The target is methylated-DNA--protein-cysteine methyltransferase from Helicobacter.

Target sequence: MVYVAFYQSPVGKIKLVSKDNKLLEMKFLNQDTNLLPIKEICEKCDEVVLRQTREWLDEYFSGKSPKSKEISLNPSGSKFAKVVWELLLKIPYGRVCTYGELAKEVARITHKNKMSAQAIGGALKRNPIPIIIPCHRVIGANGKLTGYAGGIKRKIALLECEKADMVNLYHFE

Starting minibinder sequence: MQKYLDYIDSLRDVTDFHKDVVKRILRRLVEGLRSGKLSIEAVENYYRYIRKHPERYPGRSEPLAKGVEEVIREGRRERRRRQ

Co-folded model of the target and the binder:
Amino acid sequence: MVYVAFYQSPVGKIKLVSKDNKLLEMKFLNQDTNLLPIKEICEKCDEVVLRQTREWLDEYFSGKSPKSKEISLNPSGSKFAKVVWELLLKIPYGRVCTYGELAKEVARITHKNKMSAQAIGGALKRNPIPIIIPCHRVIGANGKLTGYAGGIKRKIALLECEKADMVNLYHFE
Amino acid sequence: MQKYLDYIDSLRDVTDFHKDVVKRILRRLVEGLRSGKLSIEAVENYYRYIRKHPERYPGRSEPLAKGVEEVIREGRRERRRRQ
């Protein structure tokens, strides 16, 4: 059974989806009229993982790196995307890494000489659990913020919340 | 600077989340300038970016920009005193 919950955040309303007590996705909602919850498949509005996720988000948006136990995640995607997402989980709160740095680490783990920046970008765009899987912490060369699937204003707000060094991010270009 | 931080707390149209974010940024900028880890020029570039893209800072653009401008003014006064 699939469960759906909503979280009101400083960066907008977030839809949470879980199954078998594992978080499947988090989705930023553009407008309430465009994204209606599918309640006919949900017998409960709250699974333990959804309560844990809301508690995690409360701690995160209070300006702290959440200290609660790791949220049990089950993001859907290719083998390649899952490798990228596992590496994203290792980027510390308030820290950033570049696409190039991430590409080098992916190449090392997958025993390849080289990894395409476009392939990395595709995996980041397909991240089904933003914030917890921190694709917003990946930046372009020379500190460029580049794009973010949730929009650049959300990326800025998340990095600000984490106390990242905003002056050194190349969005000043 | 403390006077400006107190002003931020008085703002009725800014959320507590955004007030906290702005205050933390301003404190870090002051520390960076005083320690020499930041140049005044870097903070000026940050100010210009915020003013050029206010839509990227919803709910906090004006108090953030004004605060960064005040940090720059204090940094310039401090640099003059050291000469």

All structures and changes in binding described here are computational predictions, and none has been confirmed by measurement.

Trial 1 makes R60Y in the starting design, the current lead. The binder's Arg60 lies in a loop and forms a salt bridge with the target's Glu160. Taken on its own, R60Y is predicted to disfavor binding strongly. The variant cannot be placed reliably on the target, so its contacts are unknown. A neutral ring cannot form the salt bridge, which is the likely problem.

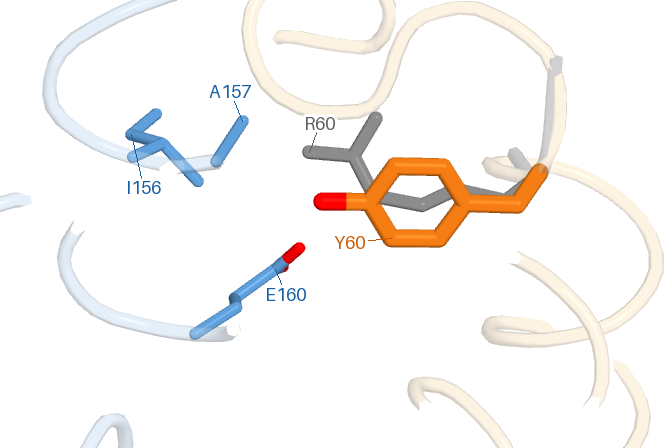
R60Y laid onto the earlier design's pose, with the old side chain gray, the new one orange, and target residues Ile156, Ala157 and Glu160 blue. Each close-up shows one of several predicted models, with close polar atoms joined by dashes; only those that persist from model to model count as bonds in the text.

Trial 2, R60K, gives the target's Glu160 a different positively charged partner. If tested, it should come out behind the current lead. Lys60 keeps the salt bridge, but the binder's Phe17 loses contact with the target's Cys161. Charge alone seems insufficient, and arginine's longer reach and broad guanidinium group may seat the binder better.

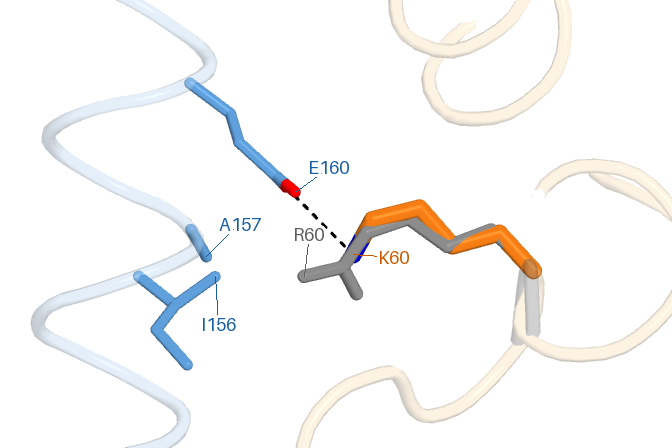
R60K beside target residues Ile156, Ala157 and Glu160.

Trial 3 is R24N/E69K. Arg24, in binder helix 2, rests against the target's Lys163 despite their like charges, while Glu69 in helix 4 has no lasting target contact. The pair leaves the binder's predicted hold much looser than the current lead's. No dependable bound arrangement emerges, so contacts cannot explain the loss, and neither replacement can be singled out.

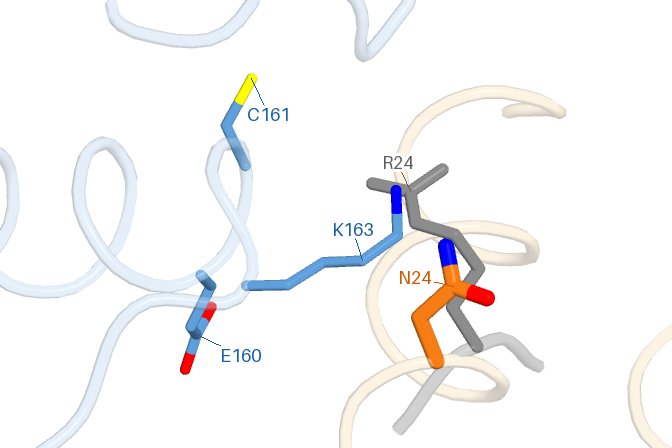
R24N near target residues Glu160, Cys161 and Lys163.

Trial 4, F17G, removes a ring in binder helix 2 that nestles against the target's Pro10, Phe61 and Cys161. By itself, F17G is predicted to disfavor binding greatly. Gly17 makes no persistent contact with the target. It probably leaves this hydrophobic patch uncovered, and its flexibility may also weaken the helix.

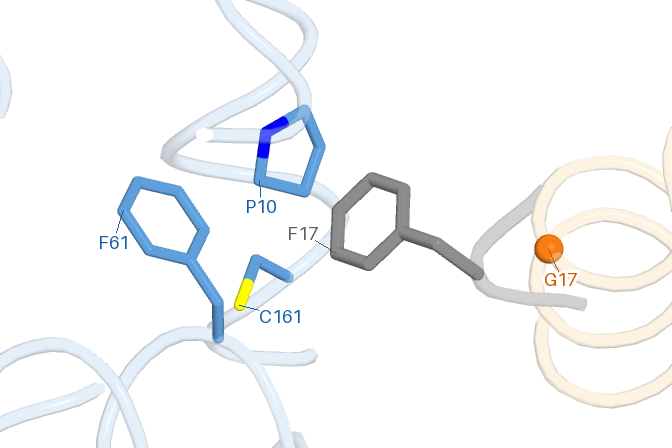
F17G facing target residues Pro10, Phe61 and Cys161.

Trial 5 is I25R/N45M. Ile25, in binder helix 2, lies against the target's Glu160, and Asn45 in helix 3 has no regular partner on the target. The variant is expected to finish far behind the current lead. Its position on the target is uncertain. Arginine might seem a good match for glutamate, but this site may need compact nonpolar packing instead, although N45M could also be responsible.

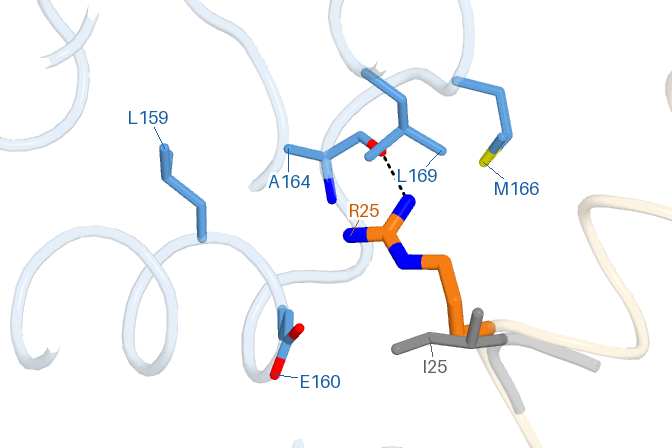
I25R with target residues Leu159, Glu160, Ala164, Met166 and Leu169.

Trial 6 is V21H/Y46L. Val21, in binder helix 2, touches the target's Glu160, while Tyr46 in helix 3 covers the target's Met166 and Val167. These replacements leave the modelled hold far looser. No trustworthy complex is obtained. The larger, polar histidine may fit poorly where valine sat, and leucine may cover less than tyrosine, but this trial cannot separate the effects.

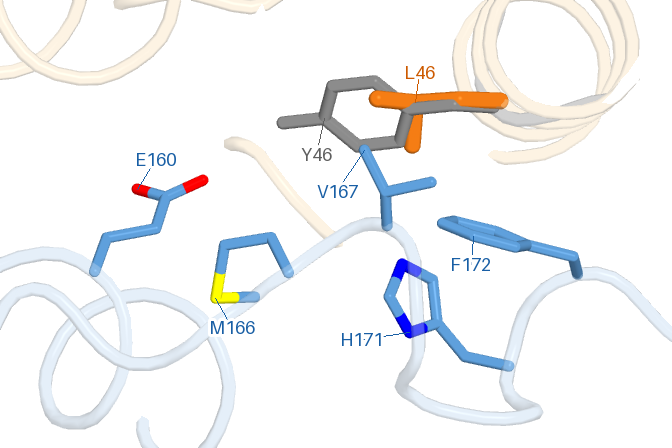
Y46L laid onto the earlier design's pose, with target residues Glu160, Met166, Val167, His171 and Phe172.

Trial 7 makes only Y46L, again removing the binder's ring from the target's Met166 and Val167. Taken on its own, it is predicted to disfavor binding. Leu46 gives up both contacts and meets the target's Tyr170 instead, apparently a poor exchange. The loss is smaller than in trial 6, suggesting that V21H adds harm of its own.

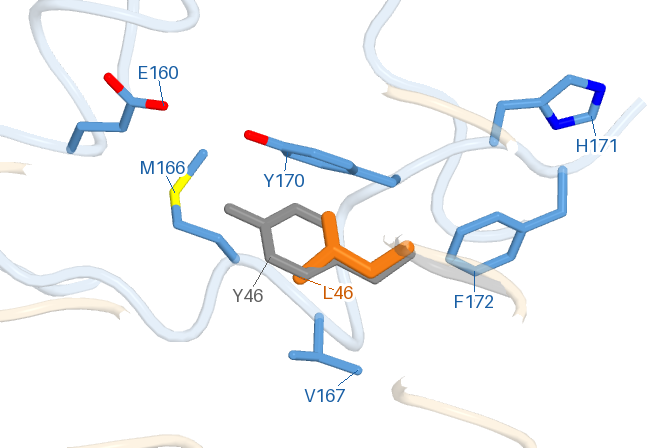
Y46L among target residues Met166, Val167, Tyr170, His171 and Phe172.

Trial 8, Y57H, changes a binder loop residue that leans on the target's Ile156. If tested, it should come out about level with the current lead. His57 trades that packing for a hydrogen bond to the target's Tyr170, and the two effects may roughly cancel. The replacement is not kept.

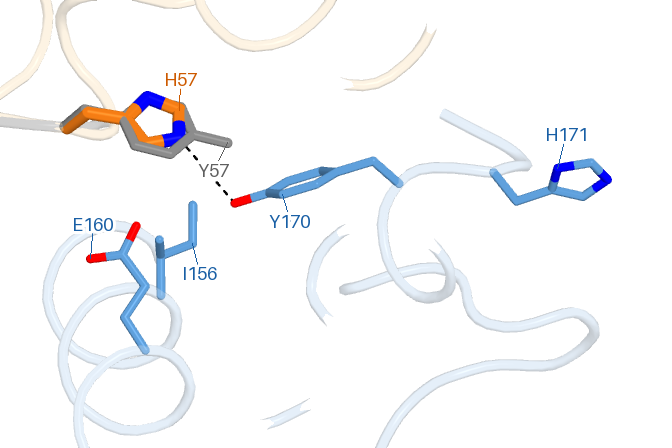
Y57H near target residues Ile156, Glu160, Tyr170 and His171.

Trial 9, L29Y, enlarges a residue in binder helix 2 that only grazes the target's Val167. It leaves the predicted hold looser. Tyr29 presses against Val167 and forms a hydrogen bond to its backbone, so the contacts do not explain the decline. The starting design remains the current lead.

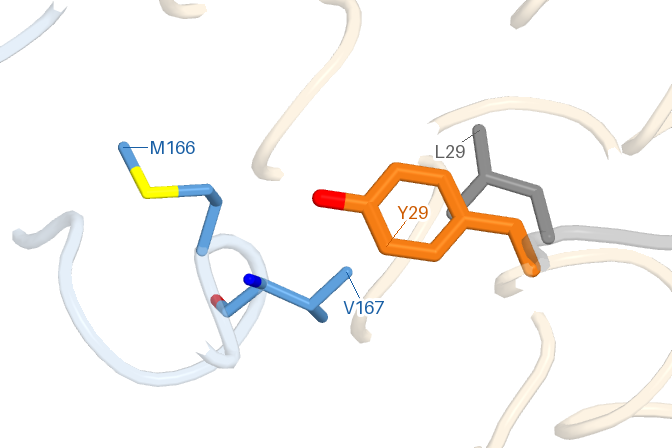
L29Y beside target residues Met166 and Val167.

Trial 10 makes R56Y in the binder loop, where Arg56 lies across the target's Ile152 and Ile156. On its own, R56Y is predicted to favor binding, and the variant becomes the current lead. Tyr56 touches the same isoleucines. An uncharged ring probably suits this nonpolar surface better than arginine does, especially with the target's positive Lys153 nearby.

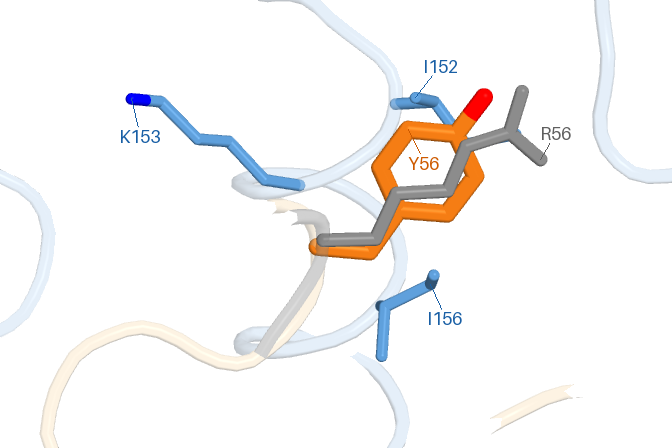
R56Y with target residues Ile152, Lys153 and Ile156.

Trial 11 adds Y49F/R60K to that lead. Tyr49, in binder helix 3, just brushes the target's Ile152, and the binder's Arg60 pairs with the target's Glu160. The variant is expected to fall well behind the current lead. Phe49 meets the target's His171 and Phe172 and Lys60 retains the salt bridge, but the binder's Tyr46 separates from the target's Met166. Given trial 2, R60K probably contributes, and losing the Tyr49 hydroxyl may add to the cost.

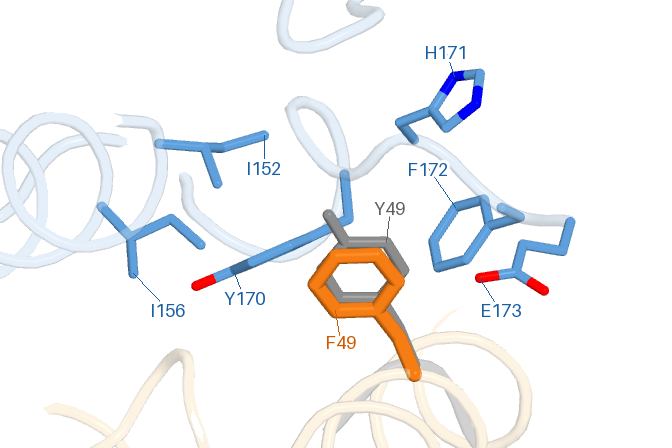
Y49F among target residues Ile152, Tyr170, His171 and Phe172.

Trial 12, P58Q, replaces a binder loop proline that rests on the target's Lys153. It leaves the computed hold much looser. Gln58 still touches Lys153, and the binder's Arg28 gains contact with the target's Lys163, so lost contacts are not the explanation. Proline's rigid ring may instead shape the loop that presents binder residues 56, 57 and 60.

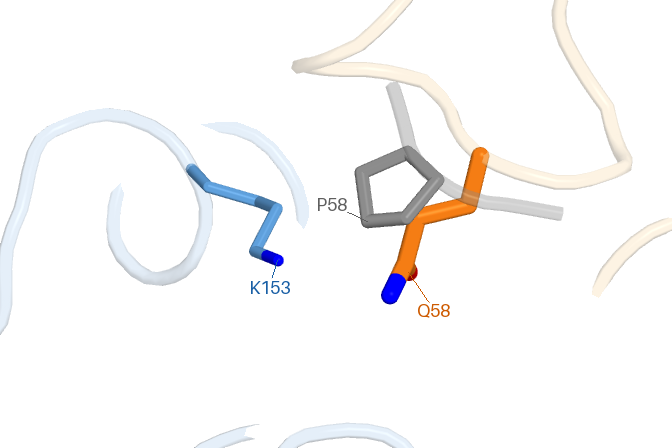
P58Q beside target residue Lys153.

Trial 13 makes Y46F/K52N in binder helix 3. In the current lead, Tyr46 touches the target's Met166, Val167 and Tyr170, while Lys52 scarcely reaches the target's Glu173. Taken together, the replacements are predicted to disfavor binding strongly. Phe46 keeps Val167 but exchanges the other partners for the target's Phe172, and Asn52 has no stable contact. Either the missing hydroxyl or the loss of positive charge near Glu173 could matter.

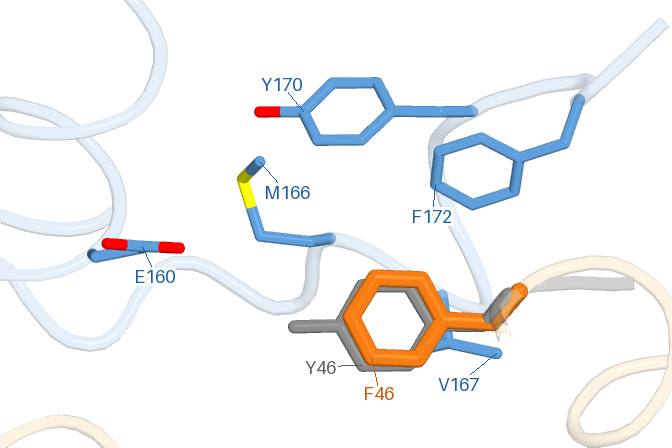
Y46F with target residues Glu160, Met166, Val167, Tyr170 and Phe172.

Trial 14, L38Y, alters a residue in another binder loop, where leucine sits against the target's Val167. If tested, it should come out ahead of the current lead, and it is carried forward with R56Y. Tyr38 keeps the Val167 contact, extends over the target's Asp165 and forms a hydrogen bond to it. The binder's Lys37 also gains a salt bridge with Asp165. The benefit likely comes from adding polar interactions while preserving nonpolar packing.

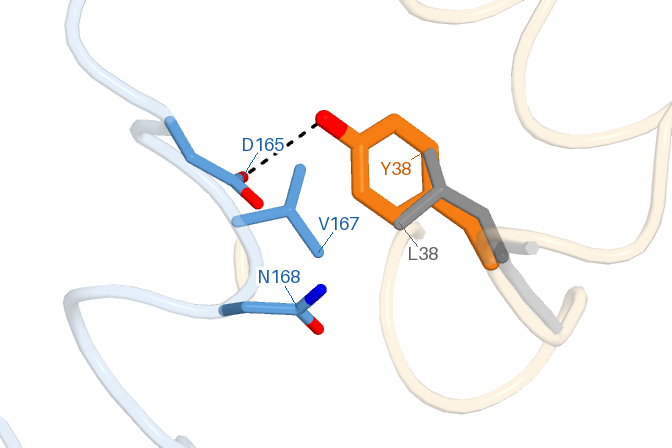
L38Y near target residues Asp165, Val167 and Asn168.

Trial 15 makes Y57H in this new background, where the binder's Tyr57 still leans on the target's Ile156. It leaves the predicted hold looser than the current lead's. His57 only skims the target's Ile156 and Glu160, without the hydrogen bond to Tyr170 seen in trial 8. Nothing appears to repay the lost packing here, which suggests that a replacement's effect depends on the design around it.

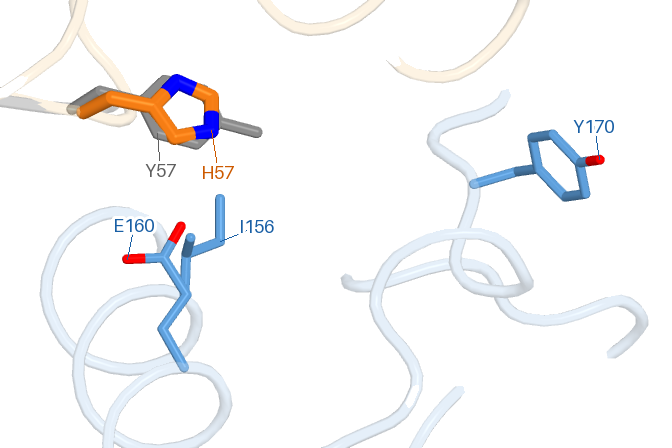
Y57H beside target residues Ile156, Glu160 and Tyr170.

Trial 16 is Y38K/Y57F. The binder's Tyr38 engages the target's Asp165 and Val167, and its Tyr57 contacts the target's Ile156. As a pair, the replacements are predicted to disfavor binding. Phe57 preserves the Ile156 contact. Lys38 touches Val167 and forms a salt bridge with Asp165, but the binder's Lys37 loses its own bridge there. One lysine may merely displace the other at the cost of the tyrosine's interactions, though Y57F cannot be ruled out.

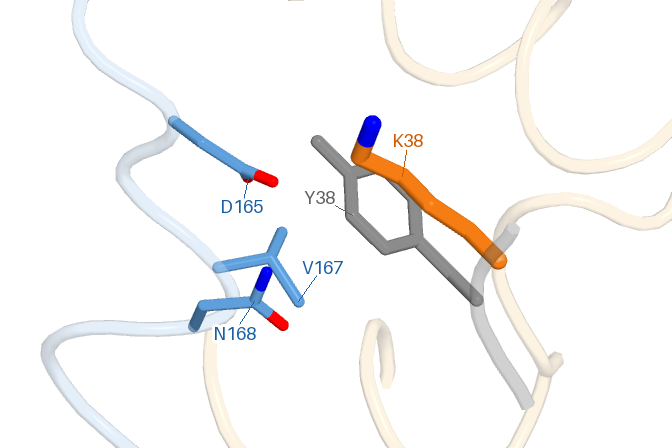
Y38K with target residues Asp165, Val167 and Asn168.

Trial 17 is R24N/Y56M. The binder's Arg24 lies against the like-charged Lys163 of the target, and its Tyr56 covers the target's Ile152 and Ile156. The variant is expected to come out ahead, and it becomes the current lead. Met56 keeps both isoleucine contacts, while Asn24 hardly reaches Lys163. Elsewhere, the binder's Arg28 settles against Lys163 and its Tyr49 forms a hydrogen bond to the backbone of the target's His171. Binder residues Lys37 and Pro58 lose their respective contacts with the target's Asp165 and Lys153.

Relief of charge repulsion and methionine's adaptable nonpolar chain are both plausible reasons, but neither is isolated. Since R24N is tolerated here, E69K becomes the likelier cause of the loss in trial 3, although the backgrounds differ.

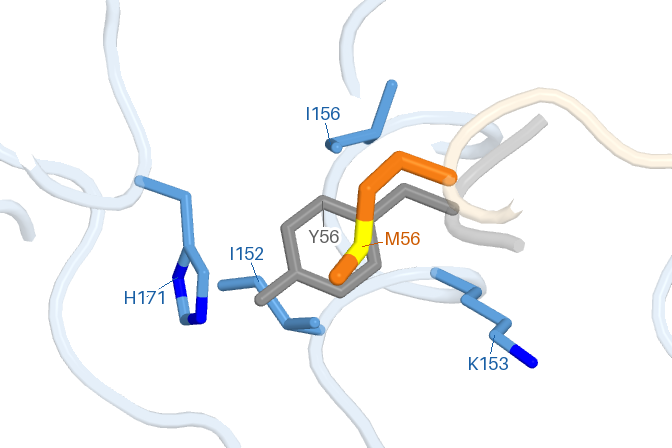
Y56M among target residues Ile152, Lys153, Ile156 and His171.

Trial 18, Y46R, replaces the ring in binder helix 3 that lies over the target's Met166 and Val167. It leaves the predicted hold about as it was and is not kept. Arg46 touches Val167 and forms hydrogen bonds to the target backbone at Met166, Val167 and Leu169, while the binder's Lys37 regains its salt bridge with the target's Asp165. These gains may only offset the lost ring packing and the cost of stripping water from arginine.

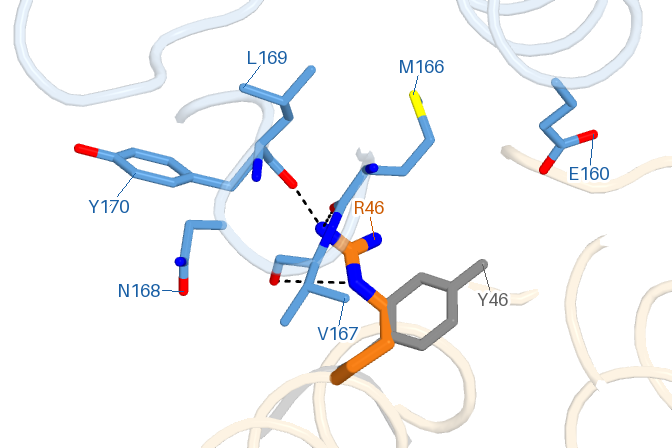
Y46R near target residues Met166, Val167, Asn168, Leu169 and Tyr170.

The best design in the series is that of trial 17. It differs from the start by R24N/L38Y/R56M, has a confidently modelled interface, and is predicted to bind far better.

Final sequence: MQKYLDYIDSLRDVTDFHKDVVKNILRRLVEGLRSGKYSIEAVENYYRYIRKHPEMYPGRSEPLAKGVEEVIREGRRERRRRQ

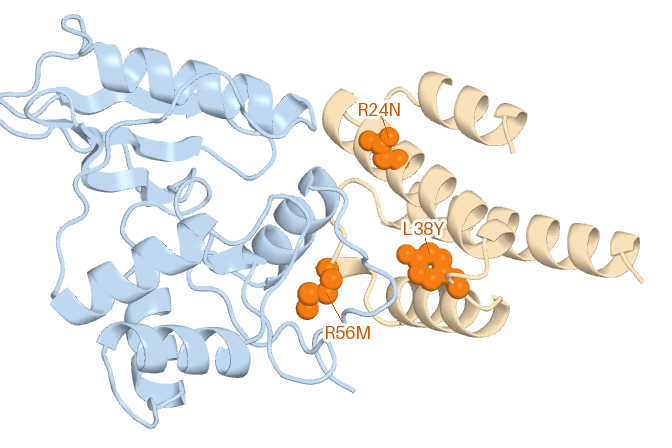
The whole final complex, with the target pale blue, the binder pale orange, and the side chains changed by R24N/L38Y/R56M as orange spheres.

The predictions favor a binder that combines nonpolar packing with well-placed partners for the target's Glu160 and Asp165. Binder position 17 calls for a large hydrophobic group such as phenylalanine over the target's Pro10, Phe61 and Cys161. Glu160 is best served by arginine at binder position 60, with the compact Val21 and Ile25 alongside, although those two are varied only in pairs of replacements. The target's Ile152 and Ile156 favor an uncharged methionine or tyrosine at binder position 56, supported by Tyr57 and Pro58.

Tyrosine at binder position 38 suits both Asp165 and Val167 of the target. The target's Met166 and Val167 accept tyrosine or arginine about equally at binder position 46, and the binder's Tyr49 offers a hydrogen bond to the target's His171 backbone. A neutral residue at binder position 24 may help beside the target's Lys163.

The predictions argue against glycine at binder position 17, tyrosine at 29, leucine at 46, glutamine at 58, and lysine or tyrosine at 60, while histidine at 57 is neutral at best. They also favor keeping existing packing intact, since an added hydrogen bond or salt bridge does not by itself improve predicted binding.